# Designing a nanobody against a bacterial mRNA interferase

The surface this nanobody covers on its target, a bacterial mRNA interferase, has three parts: the N-terminal stretch, a short helix with the loop after it, and a segment near the C-terminus where a strand leads into another helix. The structures and binding changes below all come from computation, and none is a measurement.

Target sequence: MVILQGDIYWLHLSEPKGSEPGYSHPVVIISNDSFNISNINTVSVVLLTSNQKWANIIGNVRLLKGEGNLPKSCIANITQITTINKSELGEKIGKLSNSKIEEIIAGINFYIKRRII

Starting nanobody: QVQLVESGGGLVQAGGSLRLSCAASGSISSMNALGWYRQAPGKERELVAAIFRNGFLDYADSVKGRFTISRDNAKNTVYLQMNSLKPEDTAVYYCNFIRIYEEDGYREADEYWGKGTPVTVSS

Computed backbone of the complex, before any changes:
């Protein structure tokens, strides 16, 4: 299975334990494909949330229901950047267009870019 | 569609050498990754060596200094030179190529696997 930047996956955050349900969260792959296809065990992702309170945070990107095969409208929360093991990825949901990936990368760059005050 | 055919496997005594070849039915010059994987009985498939389009080489720690990956674009062939072989190198060896491209504003990947060539290293 080849993991590409802009792919959307379920991230398995926990396995079911006794009566506790497992937890999965949709994520977008943001690491570039040179690293994604390499032997490194990890990828970097941003979390997708359906919580609209995040919609107006500068740099966040709105994704429509059906975009990338998403079941709901989501916000790519560019402040929730996480590095995970490739083995923690669940089923692939879909993929974003190149232009949408560029929007997310621009939001991340705005977030992390060093600024002189 | 690219087809991959491995050759060069077989039985060899510990300390010996083998050279594996992976012949592709099409051009390899545009591939983003060209690699060798192996799978021993009862174990998961593991990376052995890879060549990336940016020129980087990656080797599993267990084979560094003993194995060398190389390519011949004119022959559309990738090689794995295996020296100082150990019984622990016994596995089926597979070649794997990855091509990343863009289609209709989306990134896509083609992944190609050979059928494998068995290598047995006797003590």
């Amino acid at each position: 299975m080849v993991i590409l930047q802009g792919d959307i996956y379920w991230l398995h955050l926990s396995e079911p334990k006794g009566s506790e349900p497992g937890y999965s969260h949709p994520v977008v792959i943001i690491s570039n494909d040179s690293f994604n296809i390499s032997n490194i065990n990890t990828v970097s992702v941003v979390l997708l949330t359906s919580n609209q309170k995040w919609a107006n945070i500068i740099g966040n990107v709105r994704l429509l229901k059906g975009e990338g095969n998403l079941p709901k409208s989501c916000i790519a929360n560019i402040t929730q950047i996480t590095t995970i093991n490739k083995s923690e990825l669940g089923e692939k949901i879909g993929k974003l267009s190149n232009s949408k990936i560029e929007e997310i990368i621009a939001g991340i760059n705005f977030y992390i870019k060093r600024r002189i005050i | 569609q690219v087809q991959l055919v491995e050759s060069g496997g077989g039985l060899v005594q510990a300390g010996g050498s083998l050279r594996l070849s992976c012949a592709a039915s099409g051009s390899i010059s545009s591939m983003n990754a060209l690699g060798w994987y192996r799978q021993a009985p009862g174990k998961e498939r593991e990376l052995v060596a890879a060549i990336f389009r940016n020129g980087f080489l990656d080797y599993a720690d267990s084979v560094k200094g003993r194995f060398t990956i190389s390519r011949d674009n004119a022959k559309n062939t990738v090689y794995l030179q295996m020296n100082s072989l150990k019984p622990e190198d016994t596995a089926v060896y597979y070649c794997n190529f990855i091509r990343i491209y863009e289609e209709d504003g989306y990134r896509e990947a083609d992944e190609y696997w050979g059928k494998g060539t068995p290598v047995t290293v006797s003590s």

Numbering runs sequentially along each chain, with no antibody scheme. Substitutions are always in the nanobody, and each mutant is built on, and compared with, the best design so far.

## 1. E111Q

E111, in CDR3, rests against the target's V2. For E111Q, predicted binding to the target is about the same. Glutamine keeps the contact with a similar shape and no charge, which suggests that the charge matters little beside this valine. We stay with the starting design.

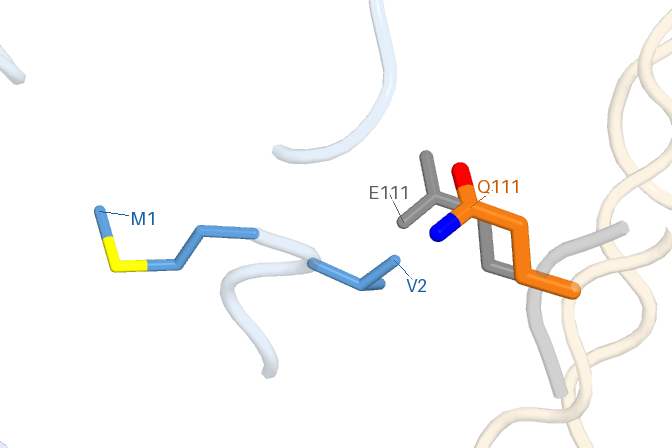
E111Q beside target M1 and V2, with the old side chain gray, the new one orange and target residues blue. These views use one predicted model apiece and draw its polar contacts as dashes; the description keeps to bonds found in a majority of the models.

## 2. A109Y and E111L

CDR3's A109 lies against target V2 and L4, and E111 against V2. If we introduce A109Y and E111L, what we expect to see is roughly steady binding.

Tyrosine keeps alanine's partners, while leucine only grazes V2. Nanobody I98 loses V2, and nanobody D58 gains a hydrogen bond to the backbone of target N39. There seems to be room for a ring at 109, but the pair brings no net benefit and is not kept.

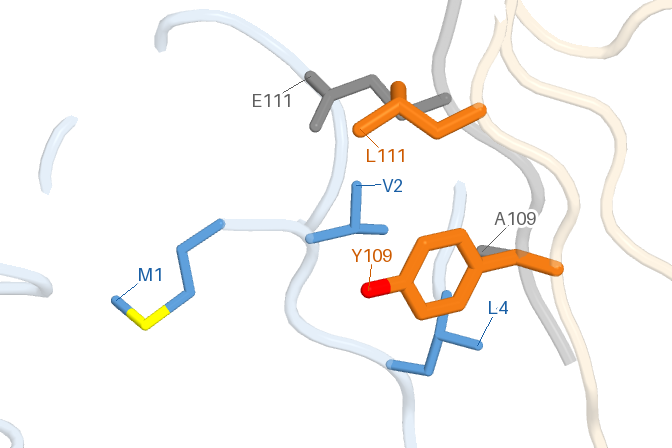
A109Y and E111L with target M1, V2 and L4.

## 3. I100R and Y106N

In CDR3, I100 nestles against target L4, D33 and I37, while Y106 lies along target K95, L96 and S97. Following I100R and Y106N, the complex is predicted to be far less stable.

No reliable binding arrangement emerges, so there are no new contacts to read. A charge in a partly greasy site and the loss of a broad ring are both plausible causes. We discard the pair.

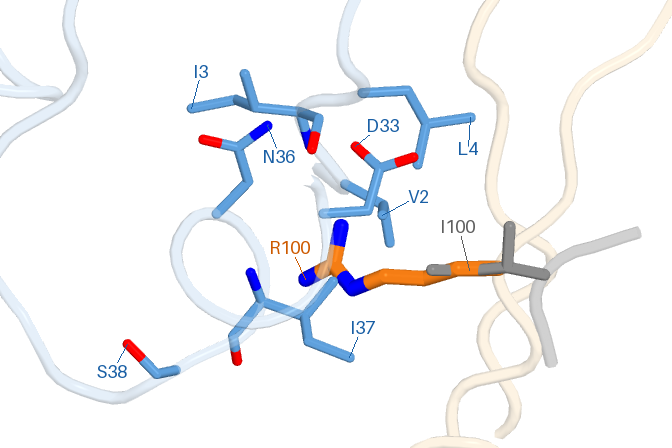
I100R laid onto the earlier design's pose, near target residues including L4, D33 and I37.

## 4. Y106H and R107N

Y106 covers target K95 through S97. Its neighbor R107 forms a salt bridge with target D33 and hydrogen-bonds to K95 through the backbone. For Y106H and R107N, computed binding is much weaker.

Histidine reaches only K95, and asparagine trades R107's interactions for a hydrogen bond to D33. Nanobody I98 leaves V2, and G105 loses some hydrogen bonding to target N98, although D58 picks up the N39 backbone. Reduced coverage and the missing charge pair probably contribute, in unknown shares. Neither substitution is kept.

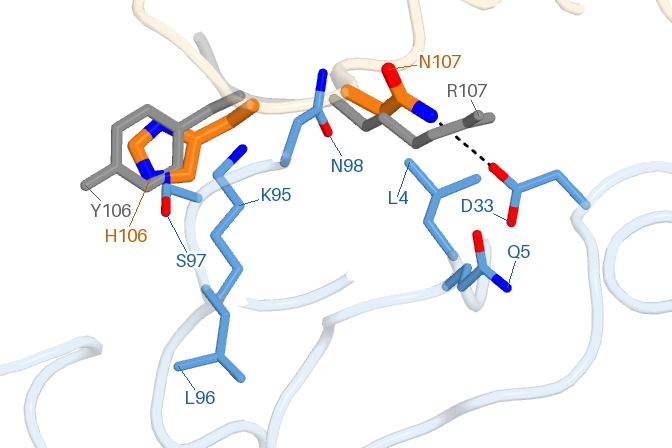
Y106H and R107N with target residues including D33, K95, L96 and S97.

## 5. D58F and A109L

D58, in CDR2, just brushes target N39, and A109 touches V2 and L4. If we introduce D58F and A109L, the prediction is looser binding.

Phenylalanine settles against N39, but leucine meets only V2, and nanobody I98 and E111 both lose that valine. Packing around the target's N-terminus appears disturbed. Since tyrosine fits at 109 in mutant 2, size alone is an unlikely explanation, and D58F may share the blame. The starting design stands.

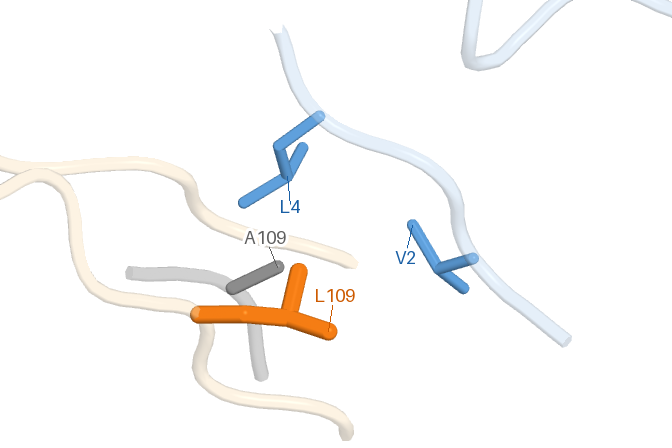
A109L beside target V2 and L4.

## 6. I100R and Y106L

I100 contacts target L4, D33 and I37, and Y106 spans K95 through S97. Following I100R and Y106L, the modelled complex is much less stable.

The nanobody has no dependable placement on the target. With arginine at 100, a hydrophobic leucine at 106 does not rescue the design, though this cannot tell us which substitution does the damage. Both are dropped.

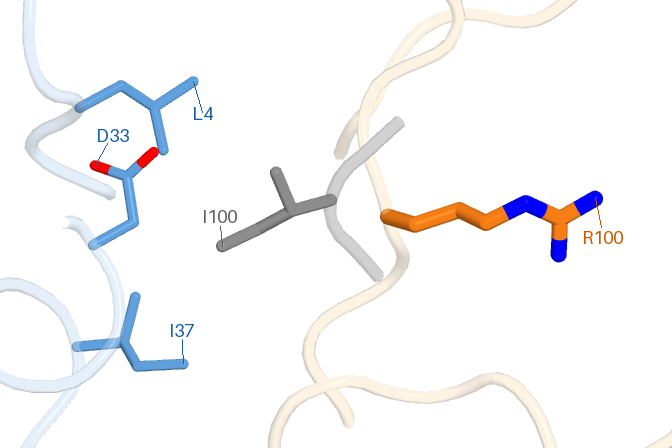
I100R laid onto the earlier design's pose, with target L4, D33 and I37.

## 7. N54G and E108R

N54, in CDR2, has no persistent contact with the target, while CDR3's E108 forms a salt bridge with target K95. For N54G and E108R, predicted binding is stronger.

G54 stays out of contact, and R108 puts a positive charge near the positive K95, which would normally be unfavorable. Nanobody R107 does gain a backbone hydrogen bond to target N98, so CDR3 may be seated better. Still, the contacts do not fully explain the gain or assign it to either substitution. Both carry forward.

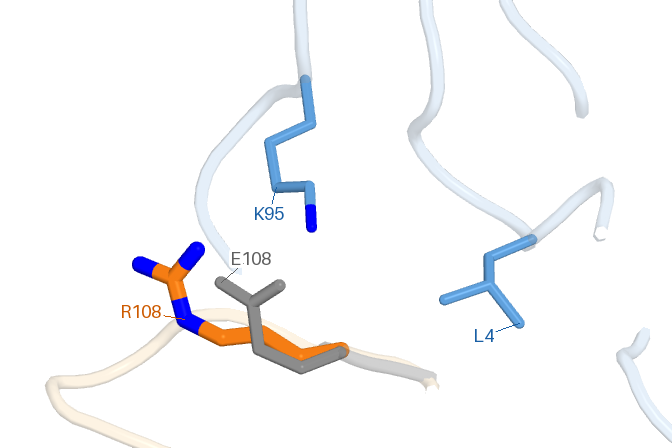
E108R with target L4 and K95.

## 8. E102D

CDR3's E102 hydrogen-bonds to N98, in the target's helix near the C-terminus. If we introduce E102D, we expect tighter binding.

Aspartate keeps that bond, while nanobody G105 gives up part of its hydrogen bonding to N98. A shorter side chain has less freedom to lose on binding, which might help, but the contacts show no clear reason. E102D joins the best design so far.

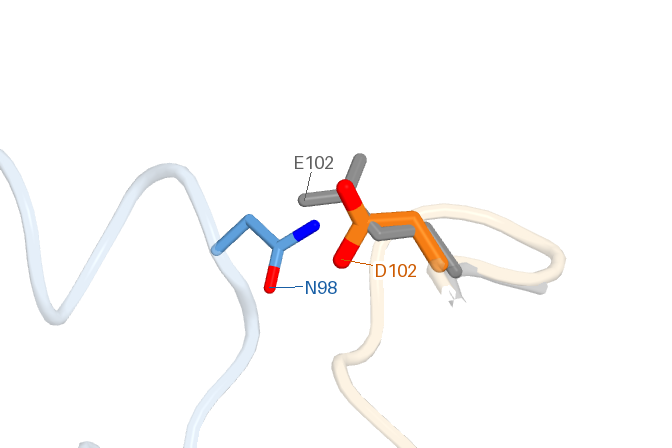
E102D beside target N98.

## 9. I100T

I100 sits where target L4 meets the helix carrying D33 and I37. Following I100T, the complex is computed to be far less stable.

The nanobody shifts position, and threonine makes no lasting contact. It is branched like isoleucine but smaller and more polar, so the site probably needs isoleucine's hydrophobic bulk. This lone substitution shows that position 100 matters in its own right, and we keep I100.

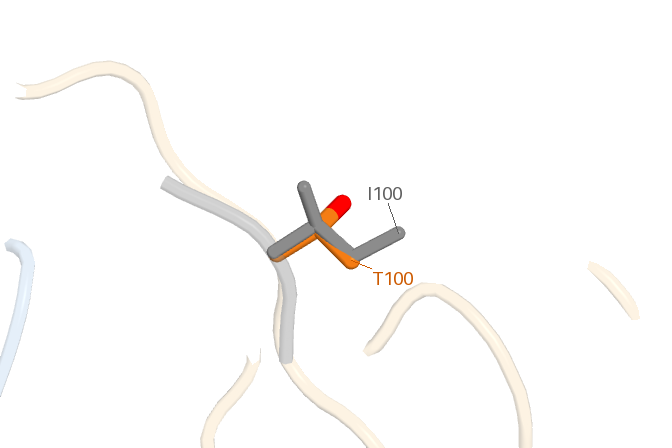
I100T, with the old binder laid onto the new pose and no target residue close enough to draw.

## 10. Y106R

Y106 rests on the target loop running from K95 through L96 and S97. For Y106R, predicted binding drops sharply.

No trustworthy complex is found. Arginine is large but lacks the aromatic ring, and it would bring another positive charge near K95. Together with the asparagine, histidine and leucine mutants, this suggests that tyrosine's broad face suits the loop. Y106 stays.

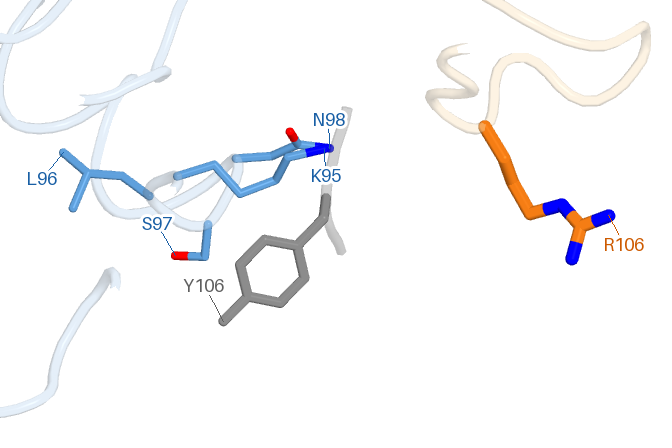
Y106R laid onto the earlier design's pose, with target K95, L96, S97 and N98.

## 11. A109G

A109 touches target V2 and L4. If we introduce A109G, what we see in the prediction is essentially unchanged binding.

Glycine retains only a faint contact with L4. Meanwhile nanobody I98 reaches target I37, and E111 hydrogen-bonds to the backbone of target M1. These adjustments may offset the missing methyl group. With no gain, we retain alanine.

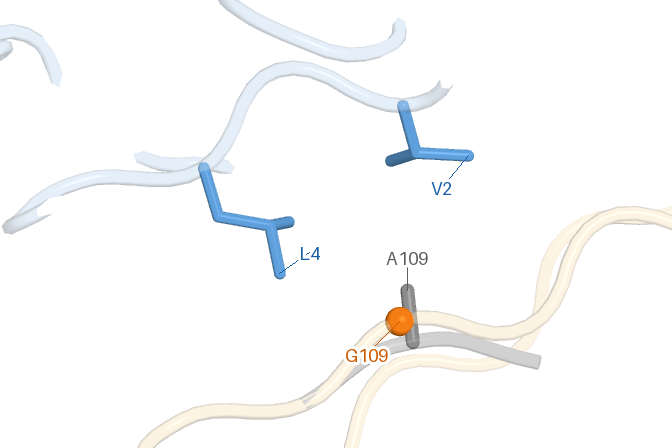
A109G beside target V2 and L4.

## 12. S30G and F52Y

S30, in CDR1, makes no regular contact, while CDR2's F52 leans on target I37 and S38. Following S30G and F52Y, the predicted complex is more stable.

G30 remains off the interface. Tyrosine contacts only S38, and nanobody I98 now meets I37. A ring with a hydroxyl may suit this polar loop, but the glycine could also help by changing CDR1's shape. Both substitutions carry forward.

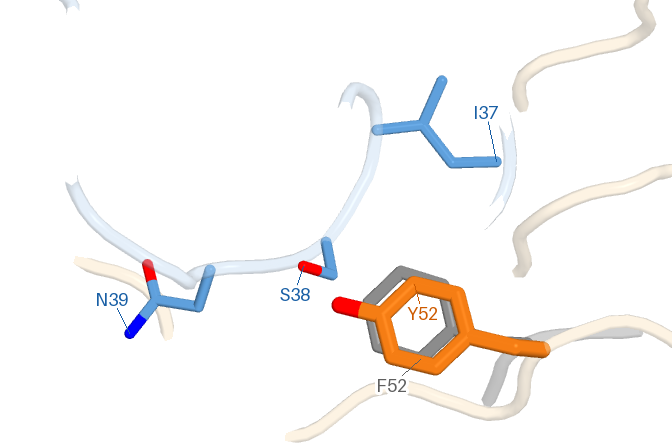
F52Y with target I37, S38 and N39.

## 13. D102F

D102 hydrogen-bonds to target N98. For D102F, modelled binding is much weaker.

Phenylalanine lies against N98 but cannot replace the hydrogen bond. Nanobody R107 also loses its L4 contact and its backbone bond to N98, instead touching and hydrogen-bonding to target Q5. Since glutamate and aspartate both work at 102, a polar partner for N98 probably helps hold CDR3 in place. We keep D102.

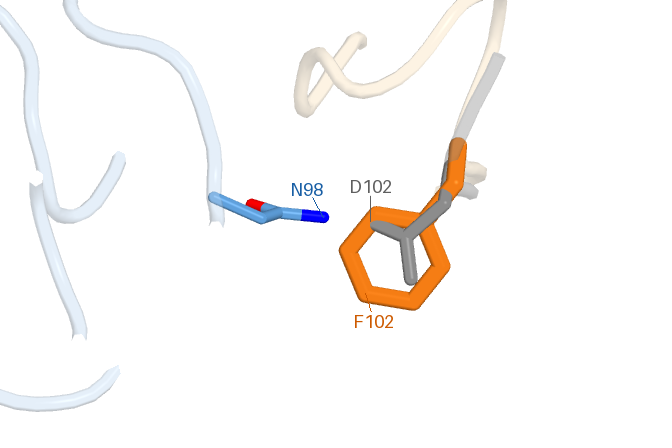
D102F beside target N98.

## 14. D58E and I100P

D58 skims target N39, and I100 contacts L4, D33 and I37. If we introduce D58E and I100P, we expect far looser binding.

The prediction settles on no convincing arrangement. Proline has less reach than isoleucine and constrains the backbone, making it the likelier culprit given the I100T result, although D58E is not cleared. The pair is set aside.

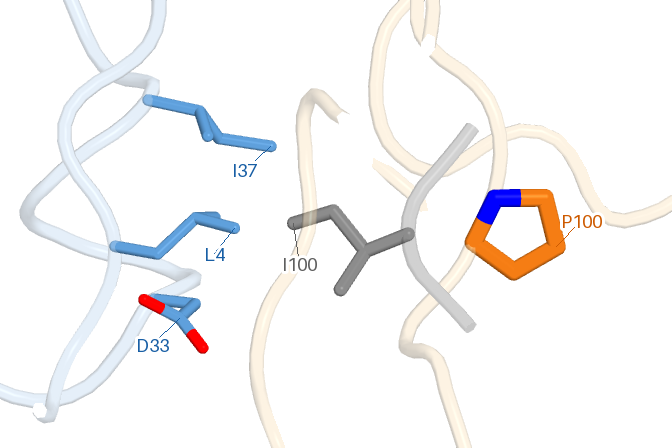
I100P laid onto the earlier design's pose, with target L4, D33 and I37.

## 15. D58T and R107K

D58 lightly touches target N39. R107 now lies against target L4, forms a salt bridge with D33 and makes backbone hydrogen bonds to K95 and N98. Following D58T and R107K, the complex is predicted to be less stable.

Threonine also only skims N39. Lysine preserves the salt bridge and backbone bonds but exchanges L4 for target Q5 and I101, and nanobody G105 regains hydrogen bonding to N98. Arginine's shape may matter as well as its charge, though D58T could also be responsible. Neither is adopted.

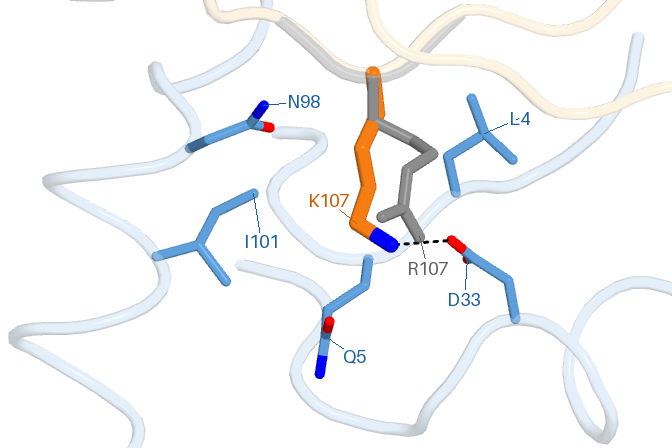
R107K with target L4, Q5, D33, N98 and I101.

## 16. I100K and Y106N

I100 occupies the site formed by target L4, D33 and I37, and Y106 covers K95 through S97. For I100K and Y106N, computed binding is far weaker.

No credible docked structure results. Lysine could in principle pair with D33, but that would probably not repay the loss of hydrophobic packing here and of the ring at 106. We leave both positions as they are.

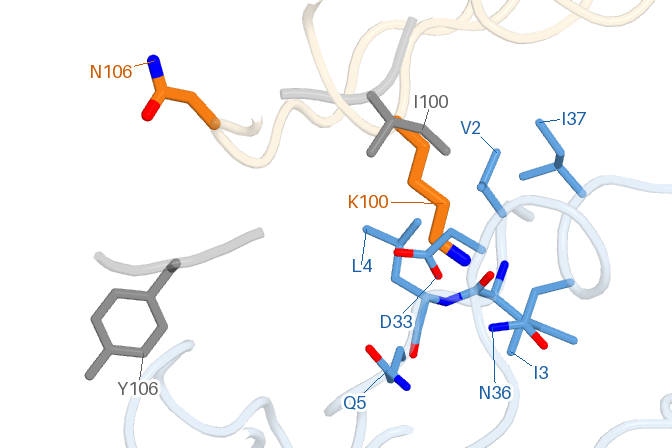
I100K and Y106N laid onto the earlier design's pose, near target residues including L4, D33 and I37.

## 17. R108D and A109I

R108 sits near target K95, and A109 touches V2 and L4. If we introduce R108D and A109I, the prediction is much looser binding.

The complex cannot be modelled with confidence, even though aspartate would complement K95's charge. The starting design accommodates an acid at 108, so aspartate's shorter reach or isoleucine's branching near the backbone may be the trouble. The two cannot be separated, and neither is kept.

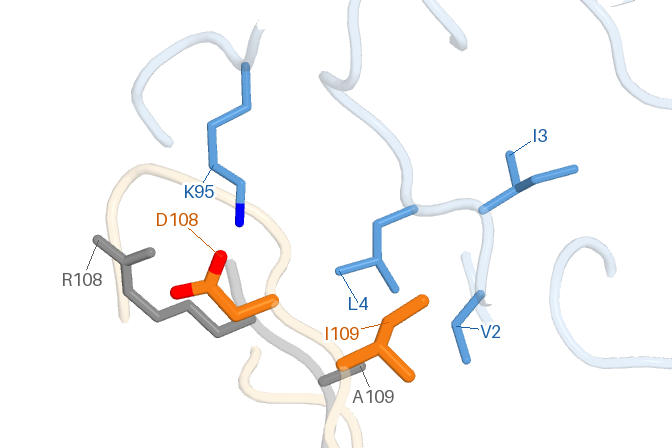
R108D and A109I laid onto the earlier design's pose, with target V2, I3, L4 and K95.

## The resulting design

The best design overall is mutant 12, carrying S30G, F52Y, N54G, E102D and E108R. It is predicted to bind far better than the start, with a confidently modelled interface.

Final nanobody: QVQLVESGGGLVQAGGSLRLSCAASGSISGMNALGWYRQAPGKERELVAAIYRGGFLDYADSVKGRFTISRDNAKNTVYLQMNSLKPEDTAVYYCNFIRIYDEDGYRRADEYWGKGTPVTVSS

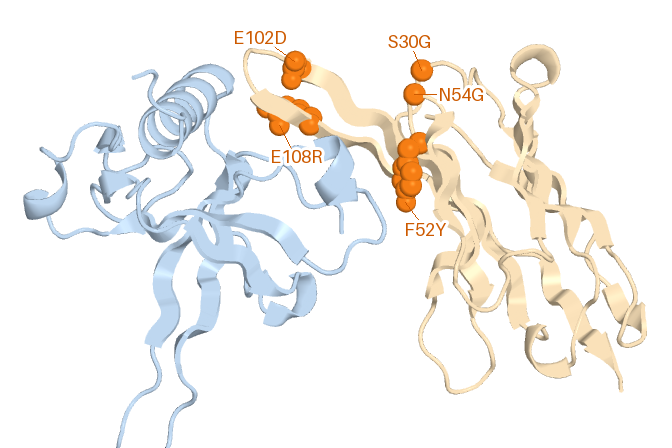
The whole final complex, with the target pale blue, the nanobody pale orange and side chains that differ from the start as orange spheres.

## What this target wants from a binder

The predictions favor an interface carried by CDR3. It has a hydrophobic isoleucine at 100 against target L4, D33 and I37, a tyrosine at 106 across target K95 through S97, and a short hydrogen-bonding aspartate at 102 for target N98. Arginine at 107 pairs with target D33, although the evidence for it comes from double mutants. Nanobody I98, Y52 and framework L47 add packing against target V2, I37, S38 and N39.

Positions 109 and 111 accept some variation without predicted gain, though mutants with leucine or isoleucine at 109 fare worse. G30 with Y52, and G54 with R108, are supported only as pairs.

The predictions argue against smaller polar or charged residues at 100, removing the tyrosine at 106, and replacing the hydrogen bond at 102 with a greasy ring. They also caution against judging by charge alone, since the favored design does without a salt bridge to target K95.